An arginine on a loop of the target offers a binder both a positive charge and a long side chain to lie against. It belongs to a site of helices and loops on a phosphate ABC transporter substrate-binding protein from Alteromonadaceae. The binder is an 83-residue minibinder.

Target: MKSHTTFMFLCFYFVMSGVFANEENNAIVVVANTQDRSIQLTRQQVRNLFMGGTVPFDLQAIALPPDNQTRVLFNTKVVGLTESRIQSYWAQMRFTGRKQAPKEADSESMVLKYLEKHEGSVGYLPASISIPDGLTVIYSIR

Starting binder: SKKEYMIKFENAAEKGDREEVYSVLREFISKVSDPKEILDFLEDGQKALILSLDLGFVDEELLKEFQKIVEEAKKIVEKEENQ

Co-folded model of the target and the binder:
């Protein structure tokens, strides 16, 4: 009798532990170089910022390149569009509009380097990356 | 200000609220007389509607109607510049 109870308890504990570990591996943070360290954006505001819409702050987006895994996750979780639809959107904007796609840095480390040097800049990164003290997390999603 | 009105416009577009989209536009136009400022607002609004269409919040009819307004505003600005 005791061995069945102990076995069931261990199986429950193992399942719970695995669930928490997996959830943390998919998180995204949006990071800004801003004097106002209290800024927080909604998902809609983040989407608008990276898609050329309006936010109530003076911020400029920097993105990762289309083949980057973090960009795929950001597009899925925050924008809600495939890469191909985003490319079509910007092609249409370039043809008919005044807005351009964000600049692209080659890697996550290059995003951090750019953010540290450019006041008002905003980029997205994996939540696992260490954020320098001079930068502010203004949005996160798990 | 133009920024405040554009935020309201973008919110209405994300809700798919056709009446609110036009209400925000009418209110902006009632307070702004410069055709170039109106055209600038309309072009930004068109971009917002394209994004909302891609996300499935509005239909192509709203975008097509709005694009006609943008084209009329372009004619007004072009005519004023040729005087």
């Amino acid at each position: 009798m005791k061995s069945h109870t102990t076995f069931m308890f261990l199986c429950f504990y193992f399942v719970m532990s695995g669930v928490f570990a997996n959830e943390e591996n998919n998180a995204i943070v949006v990071v800004a170089n801003t004097q106002d360290r209290s800024i927080q954006l909604t998902r809609q505001q983040v989407r608008n910022l990276f898609m050329g819409g309006t936010v109530p702050f003076d911020l400029q987006a920097i993105a990762l390149p289309p083949d980057n895994q973090t960009r795929v996750l950001f597009n899925t979780k925050v924008v809600g569009l495939t890469e191909s639809r985003i490319q079509s959107y910007w092609a249409q904007m370039r043809f008919t509009g005044r807005k351009q796609a964000p600049k692209e840095a080659d890697s996550e480390s290059m995003v951090l380097k750019y953010l540290e040097k450019h006041e008002g800049s905003v980029g997205y990164l994996p939540a696992s990356i260490s954020i320098p003290d001079g930068l502010t997390v203004i949005y996160s999603i798990r | 200000s133009k920024k405040e009105y554009m935020i309201k416009f973008e919110n209405a577009a994300e809700k798919g609220d056709r009446e609110e989209v036009y209400s925000v536009l009418r209110e902006f136009i009632s307070k702004v007389s410069d055709p170039k400022e109106i055209l600038d607002f309309l072009e930004d609004g068109q971009k917002a509607l394209i994004l909302s269409l891609d996300l499935g919040f509005v239909d192509e009819e709203l975008l097509k109607e709005f694009q006609k307004i943008v084209e009329e505003a372009k004619k007004i600005v072009e005519k004023e510049e040729n005087q």

All structures and outcomes here are a model's predictions, plausible but not checked by measurement.

That arginine is the target's R98, which pairs with D40 and E43 on binder helix 3. Further along this helix, I50, L51 and L55 meet a largely nonpolar target surface that includes M51, L81, Y89 and M93. Binder helix 1 lies against the target's T54 and P56 and makes polar contacts with its Q44, R47 and N48.

Each candidate is made from the template, the best design so far, and compared with it. Substitutions are always in the binder.

## Candidate 1: E43D and L51W

Problem: How do E43D and L51W together rate as a change to binding?

Solution: Very harmful, the model predicts. In the template, E43 forms a salt bridge with the target's R98, and L51 rests against the target's M51. The candidate cannot be placed reliably, so its contacts are unknown. Tryptophan may be too bulky here, but the shorter acid could also contribute.

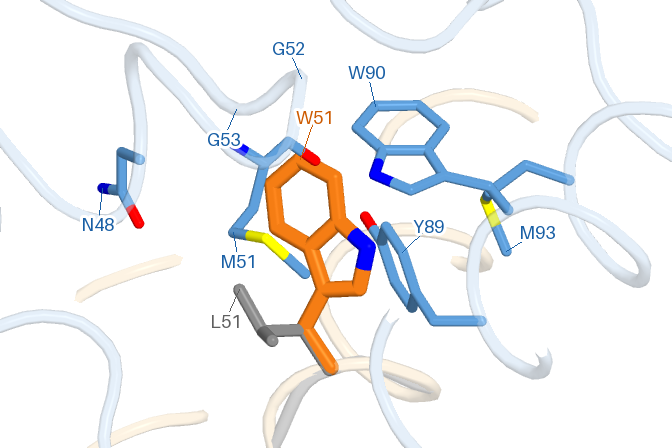
L51W overlaid on the template's pose, with the old side chain gray, the new one orange and target residues, including M51, Y89 and M93, blue. The close-ups each come from a single predicted structure, whose polar contacts are dashed; the text goes by what most predictions agree on, which may be fewer bonds.

## Candidate 2: E43S and I50V

Problem: Which is predicted to bind more tightly, the E43S/I50V candidate or the template?

Solution: Neither; they look equivalent, and the template stays. Serine gives up the salt bridge and only grazes the target's R98. Valine, one carbon smaller than isoleucine, keeps the target's Y89 and M93 but loses Q92. Both lost contacts seem dispensable.

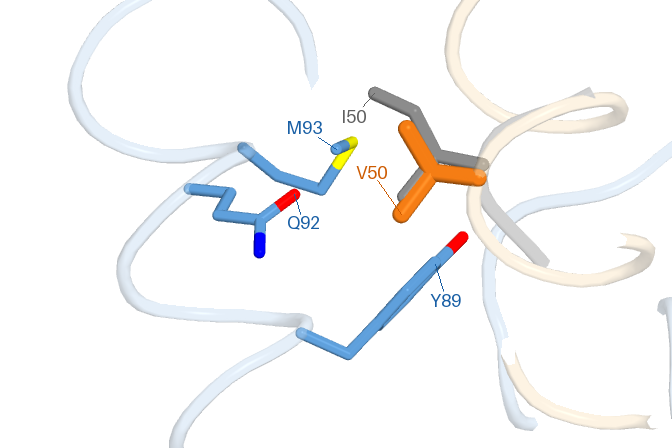
I50V beside the target's Y89, Q92 and M93.

## Candidate 3: I7M and L55M

Problem: How does I7M with L55M rank against the template?

Solution: The template is expected to bind far more strongly. Its I7 lies against the target's T54 and P56, and its L55 against the target's R47 and L81. With two methionines, the model finds no convincing arrangement. Flexible, unbranched chains may fit these surfaces poorly, though either substitution could be responsible.

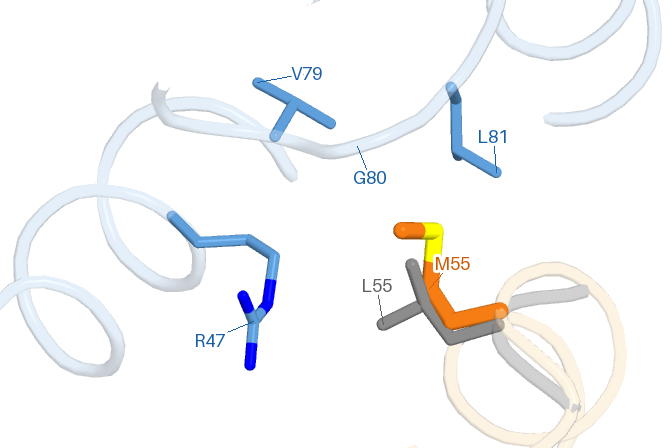
L55M overlaid on the template's pose, near the target's R47, V79 and L81.

## Candidate 4: D54H

Problem: What is the likely effect of D54H on binding?

Solution: Beneficial, most likely. The aspartate touches the target's L81 and has a backbone hydrogen bond with R85. Histidine keeps L81, adds packing against the target's S88 and Y89, and hydrogen-bonds to Q92. A ring with polar nitrogens seems well suited to this partly aromatic, partly polar patch. D54H enters the template.

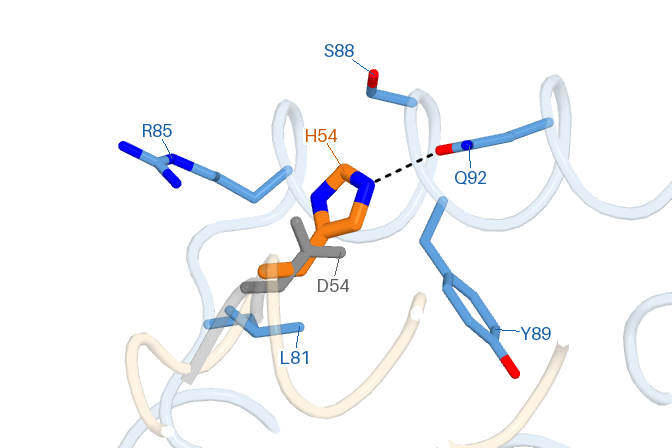
D54H among the target's L81, R85, S88, Y89 and Q92.

## Candidate 5: F57Y

Problem: Does the F57Y candidate or the template bind more tightly in the model?

Solution: They look about equal. Either ring at this binder loop position just brushes the target's R47, and the added hydroxyl finds no target partner. The template keeps F57.

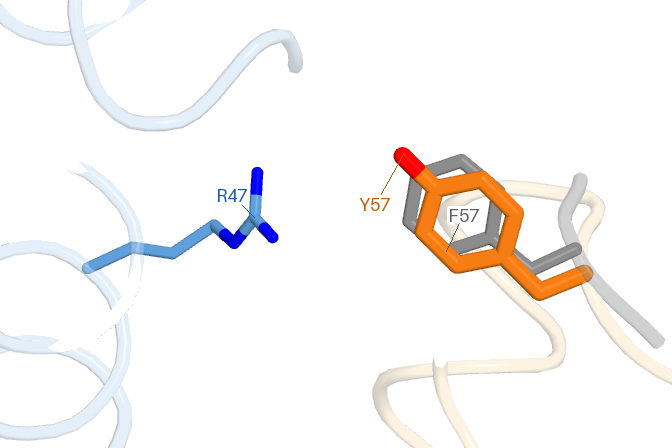
F57Y near the target's R47.

## Candidate 6: L42A

Problem: Where does L42A rank against the template in predicted strength?

Solution: The candidate appears stronger, and L42A is carried forward. Neither leucine nor alanine at this helix 3 position makes lasting contact with the target, so the contacts do not explain the gain. A change in how the binder's own helices settle is one possibility.

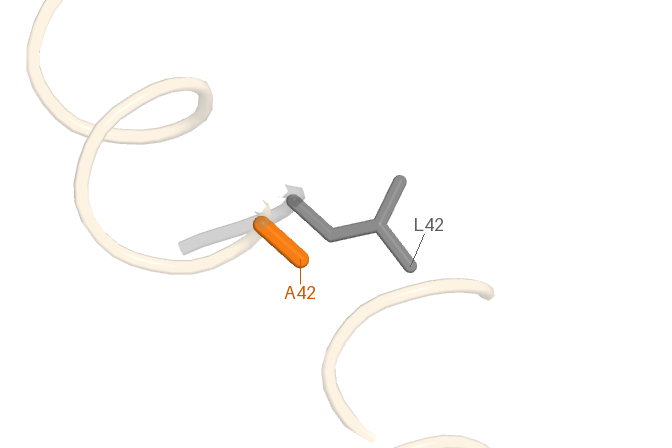
L42A, with no target residue close enough to be drawn.

## Candidate 7: H54D

Problem: How does H54D rate, now that the template carries A42?

Solution: Harmful, according to the model. Aspartate still touches the target's L81 and forms a salt bridge with R85, but histidine's contacts with the target's S88, Y89 and Q92 disappear. The ring's broader fit apparently outweighs a charge pair. H54 stays.

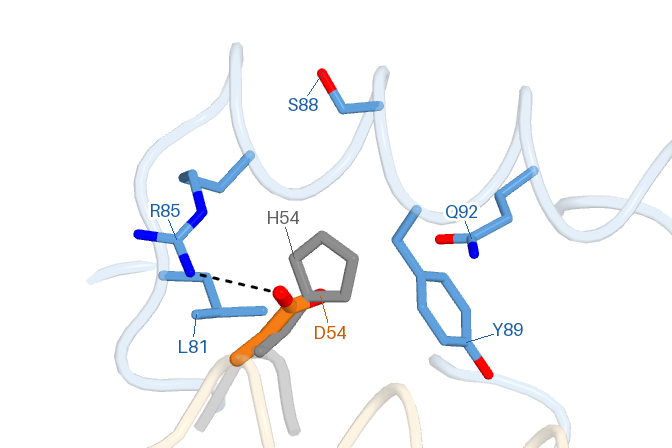
H54D beside the target's L81, R85, S88, Y89 and Q92.

## Candidate 8: E14D and K47E

Problem: Which should bind more tightly, the E14D/K47E candidate or the template?

Solution: The candidate, by a large predicted margin. The binder's K47 puts a positive charge close to the target's R98. Glutamate keeps the packing against the target's M93, R98 and K99, forms salt bridges with both basic residues, and hydrogen-bonds to T96.

At binder position 14, aspartate loses packing against the target's Q44 but keeps the hydrogen bond to it and the salt bridge with the target's R47. Turning repulsion into attraction is a plausible source of the gain, although neither substitution is tested alone. Both join the template.

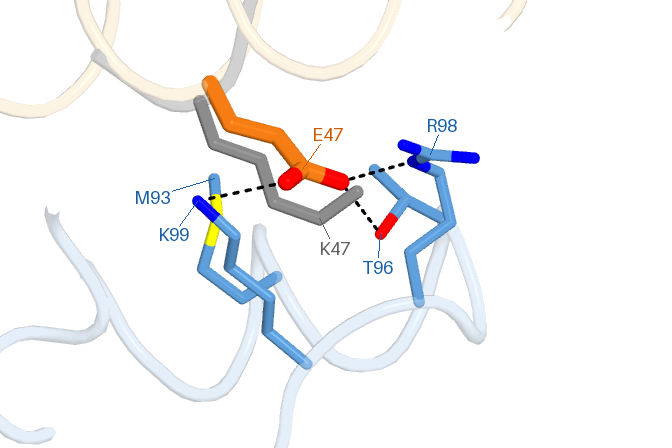
K47E among the target's M93, T96, R98 and K99.

## Candidate 9: L51N and H54Y

Problem: Ranked against the template, how strong is L51N with H54Y?

Solution: Far weaker, in the prediction. The binder's L51 packs against the target's M51 and Y89; asparagine keeps Y89 and hydrogen-bonds to it, but loses M51. Tyrosine retains histidine's contacts and adds packing on the target's R85 and a hydrogen bond to the S88 backbone. The binder's K3 also gains a salt bridge with the target's D58.

More contacts need not make a better design. A polar amide on a nonpolar patch may be costly, but the larger ring could share the blame. Neither is kept.

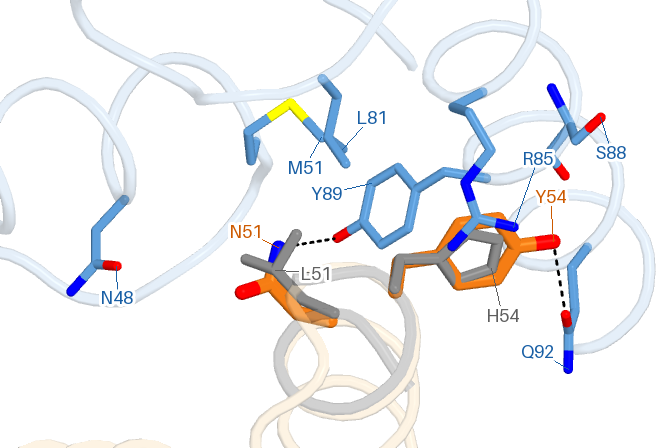
L51N and H54Y near the target's M51, R85, S88, Y89 and Q92.

## Candidate 10: I7L and D44K

Problem: What do I7L and D44K together do to binding?

Solution: They most likely do great harm. Leucine still touches the target's T54 but loses P56. Lysine drops the salt bridge between the binder's D44 and the target's R98, and finds no stable partner. Poorer packing, a positive charge near a basic loop, or both may be responsible. The template is unchanged.

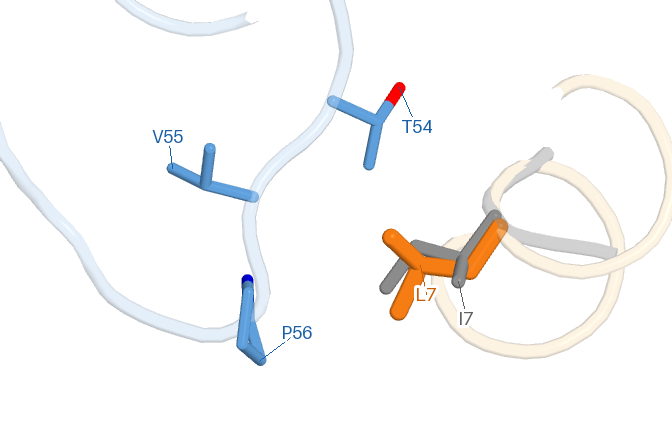
I7L beside the target's T54, V55 and P56.

## Candidate 11: L55I

Problem: Between L55I and the template, which is the tighter binder?

Solution: The template, the model suggests. Both isomers pack against the target's R47 and L81. Elsewhere, the binder's F57 gains contact with that arginine, while its I50 loses the target's Q92. These shifts offer no clear explanation, though branching nearer the backbone may fit less well. L55 stays.

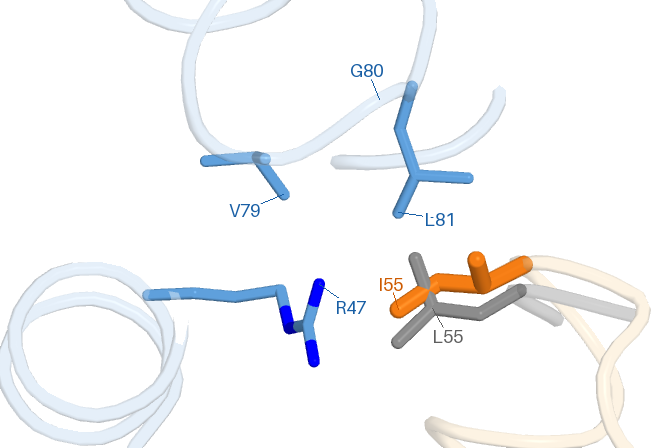
L55I near the target's R47, V79 and L81.

## Candidate 12: D44E

Problem: Does D44E rank above or below the template?

Solution: Neither; their predicted binding is about the same. The longer acid exchanges a salt bridge with the target's R98 for a hydrogen bond to the target's T54. Either the trade is even or neither contact matters much. D44 remains.

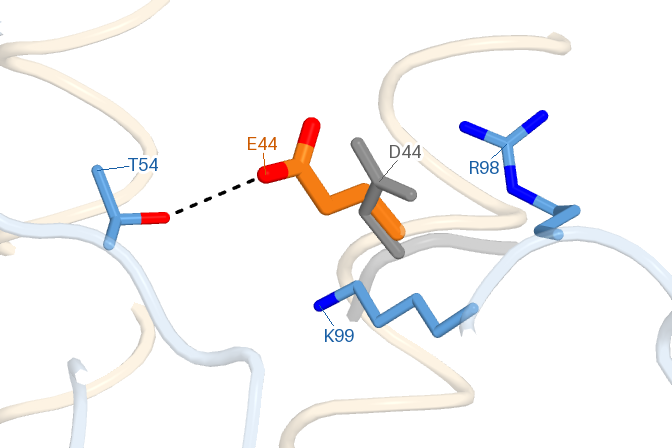
D44E with the target's T54, R98 and K99.

## Candidate 13: D14G

Problem: How does D14G rate as a change to binding?

Solution: Probably harmful, as modelled. Glycine loses both the hydrogen bond to the target's Q44 and the salt bridge with the target's R47, leaving only a faint touch on the glutamine. These bonds seem useful, although glycine may also loosen helix 1. The template keeps D14.

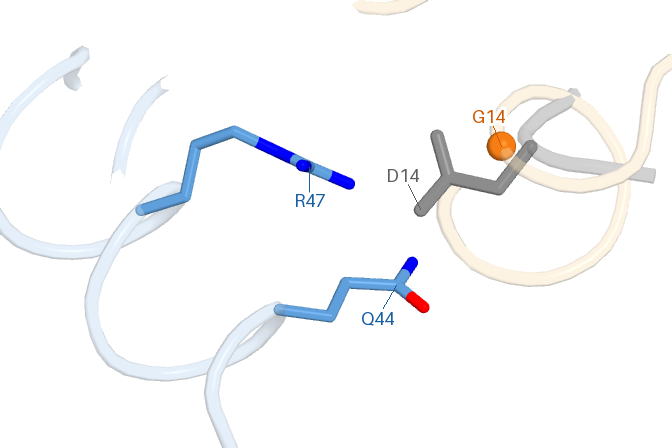
D14G opposite the target's Q44 and R47.

## Candidate 14: D44G

Problem: Which binds more tightly, D44G or the template?

Solution: They are predicted to be about level, so the template stands. Glycine hardly reaches the target's R98, and the salt bridge is gone. As with D44E, losing it costs little, perhaps because the binder's D40, E43 and E47 also serve that arginine in the template.

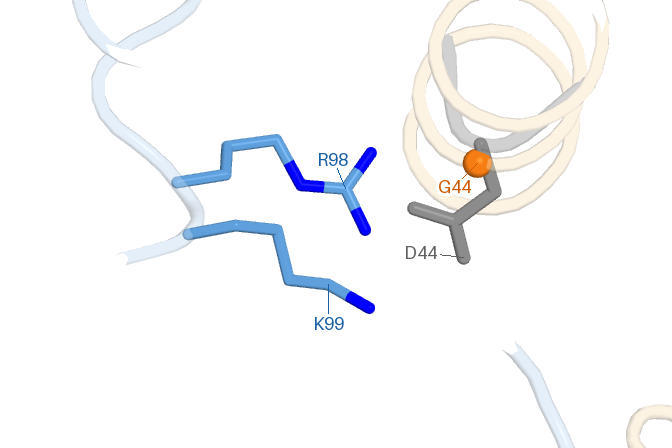
D44G near the target's R98 and K99.

## Candidate 15: E43Y

Problem: Where does E43Y rank against the template?

Solution: About even in expected strength, and it is not adopted. Tyrosine lies against the target's R98, as glutamate does, but cannot form the salt bridge. The binder's I50 also loses the target's Q92. As with E43S and I50V, neither loss seems important.

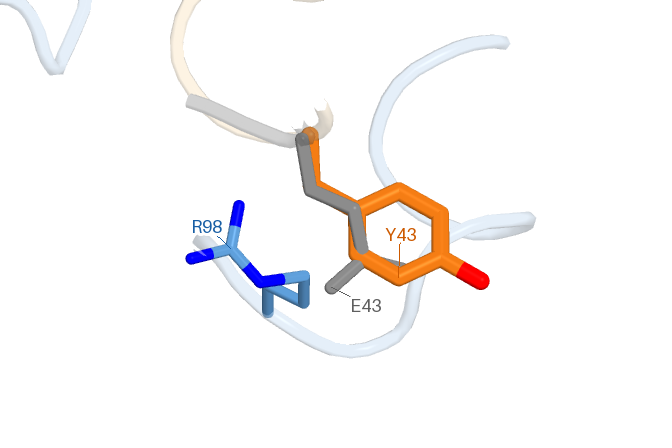
E43Y against the target's R98.

## Candidate 16: M6F and E47D

Problem: How do M6F and E47D rate as a pair?

Solution: Very harmful to predicted binding. Phenylalanine packs against the target's T54, which methionine only skims, while the binder's E10 loses a hydrogen bond to that threonine. Aspartate still touches the target's M93 and K99 and pairs with R98, but loses the K99 salt bridge, the T96 hydrogen bond and the packing on R98.

The acid may be too short to serve the whole loop, or the ring may disturb helix 1. The pair cannot separate these effects, and the template stays.

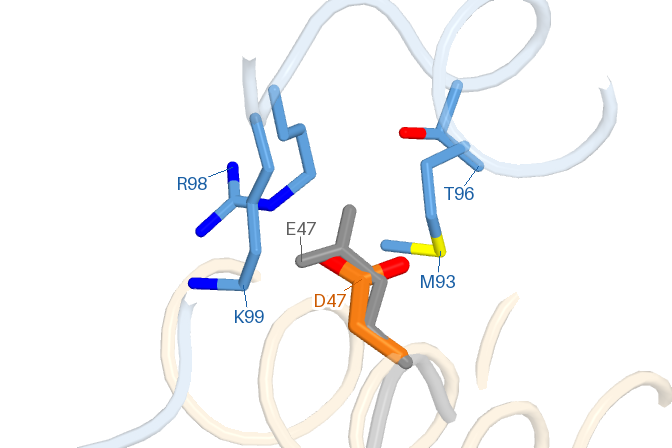
E47D among the target's M93, T96, R98 and K99.

## Candidate 17: L55R

Problem: Is L55R or the template expected to bind more tightly?

Solution: The template, which keeps L55. Arginine still packs against the target's R47 and L81 and adds a hydrogen bond to the V79 backbone, but it brings two positive charges together. The binder's D14 also loses its bond to the target's Q44, and I50 its contact with Q92. Repulsion may contribute, yet the uncharged L55I also falls short, suggesting that leucine's shape matters too.

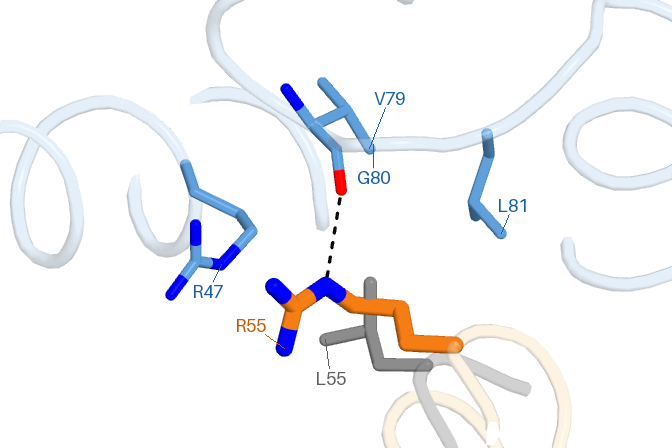
L55R near the target's R47, V79 and L81.

## Candidate 18: N11K and D14E

Problem: How does N11K with D14E rank against the template?

Solution: The template is predicted to bind more strongly. Its N11 and D14 both hydrogen-bond to the target's Q44. Lysine makes no persistent contact, and glutamate keeps only the salt bridge with the target's R47, leaving the glutamine without either partner. E14 does bond to it in earlier designs that have N11, so its length alone may not be the cause. Neither substitution is kept.

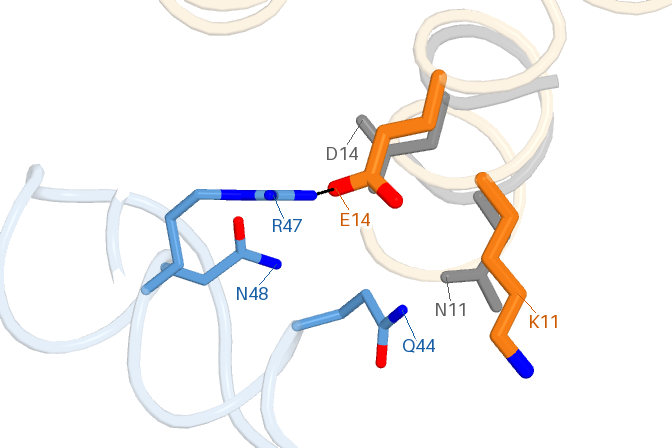
N11K and D14E facing the target's Q44, R47 and N48.

## What the target wants

The best design is candidate 8, which carries E14D, L42A, K47E and D54H. It has a confidently modelled interface and is predicted to bind far better than the starting binder.

Final binder: SKKEYMIKFENAADKGDREEVYSVLREFISKVSDPKEILDFAEDGQEALILSLHLGFVDEELLKEFQKIVEEAKKIVEKEENQ

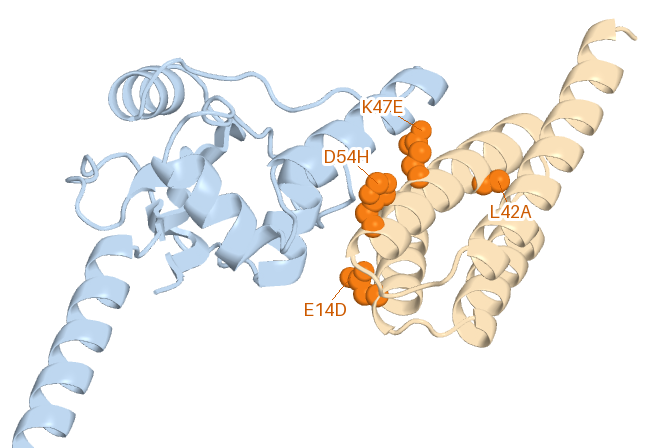
The final complex, with the target pale blue, the binder pale orange and side chains that differ from the start as orange spheres.

On binder helix 3, the predictions favor glutamate at 47, long enough to reach the target's T96, R98 and K99, though this evidence comes from paired substitutions. They favor histidine over aspartate at 54, facing the target's S88, Y89 and Q92. Leucine is preferred at binder position 55, against the target's R47 and L81, and at 51, against its M51 and Y89. Alanine at 42 helps without touching the target.

On helix 1, they favor keeping I7 against the target's T54 and P56, with the short polar N11 and acidic D14 serving its Q44 and R47. The binder's E10 bonds to the target's N48 and T54 but is never varied. Binder positions 43, 44, 50 and 57 tolerate some change.

The predictions argue against glycine at binder position 14 and isoleucine or arginine at 55. Less certainly, because these come only in pairs, they discourage replacing I7, a bulky or polar residue at 51, a shorter acid at 47, and lysines facing the target's basic loop.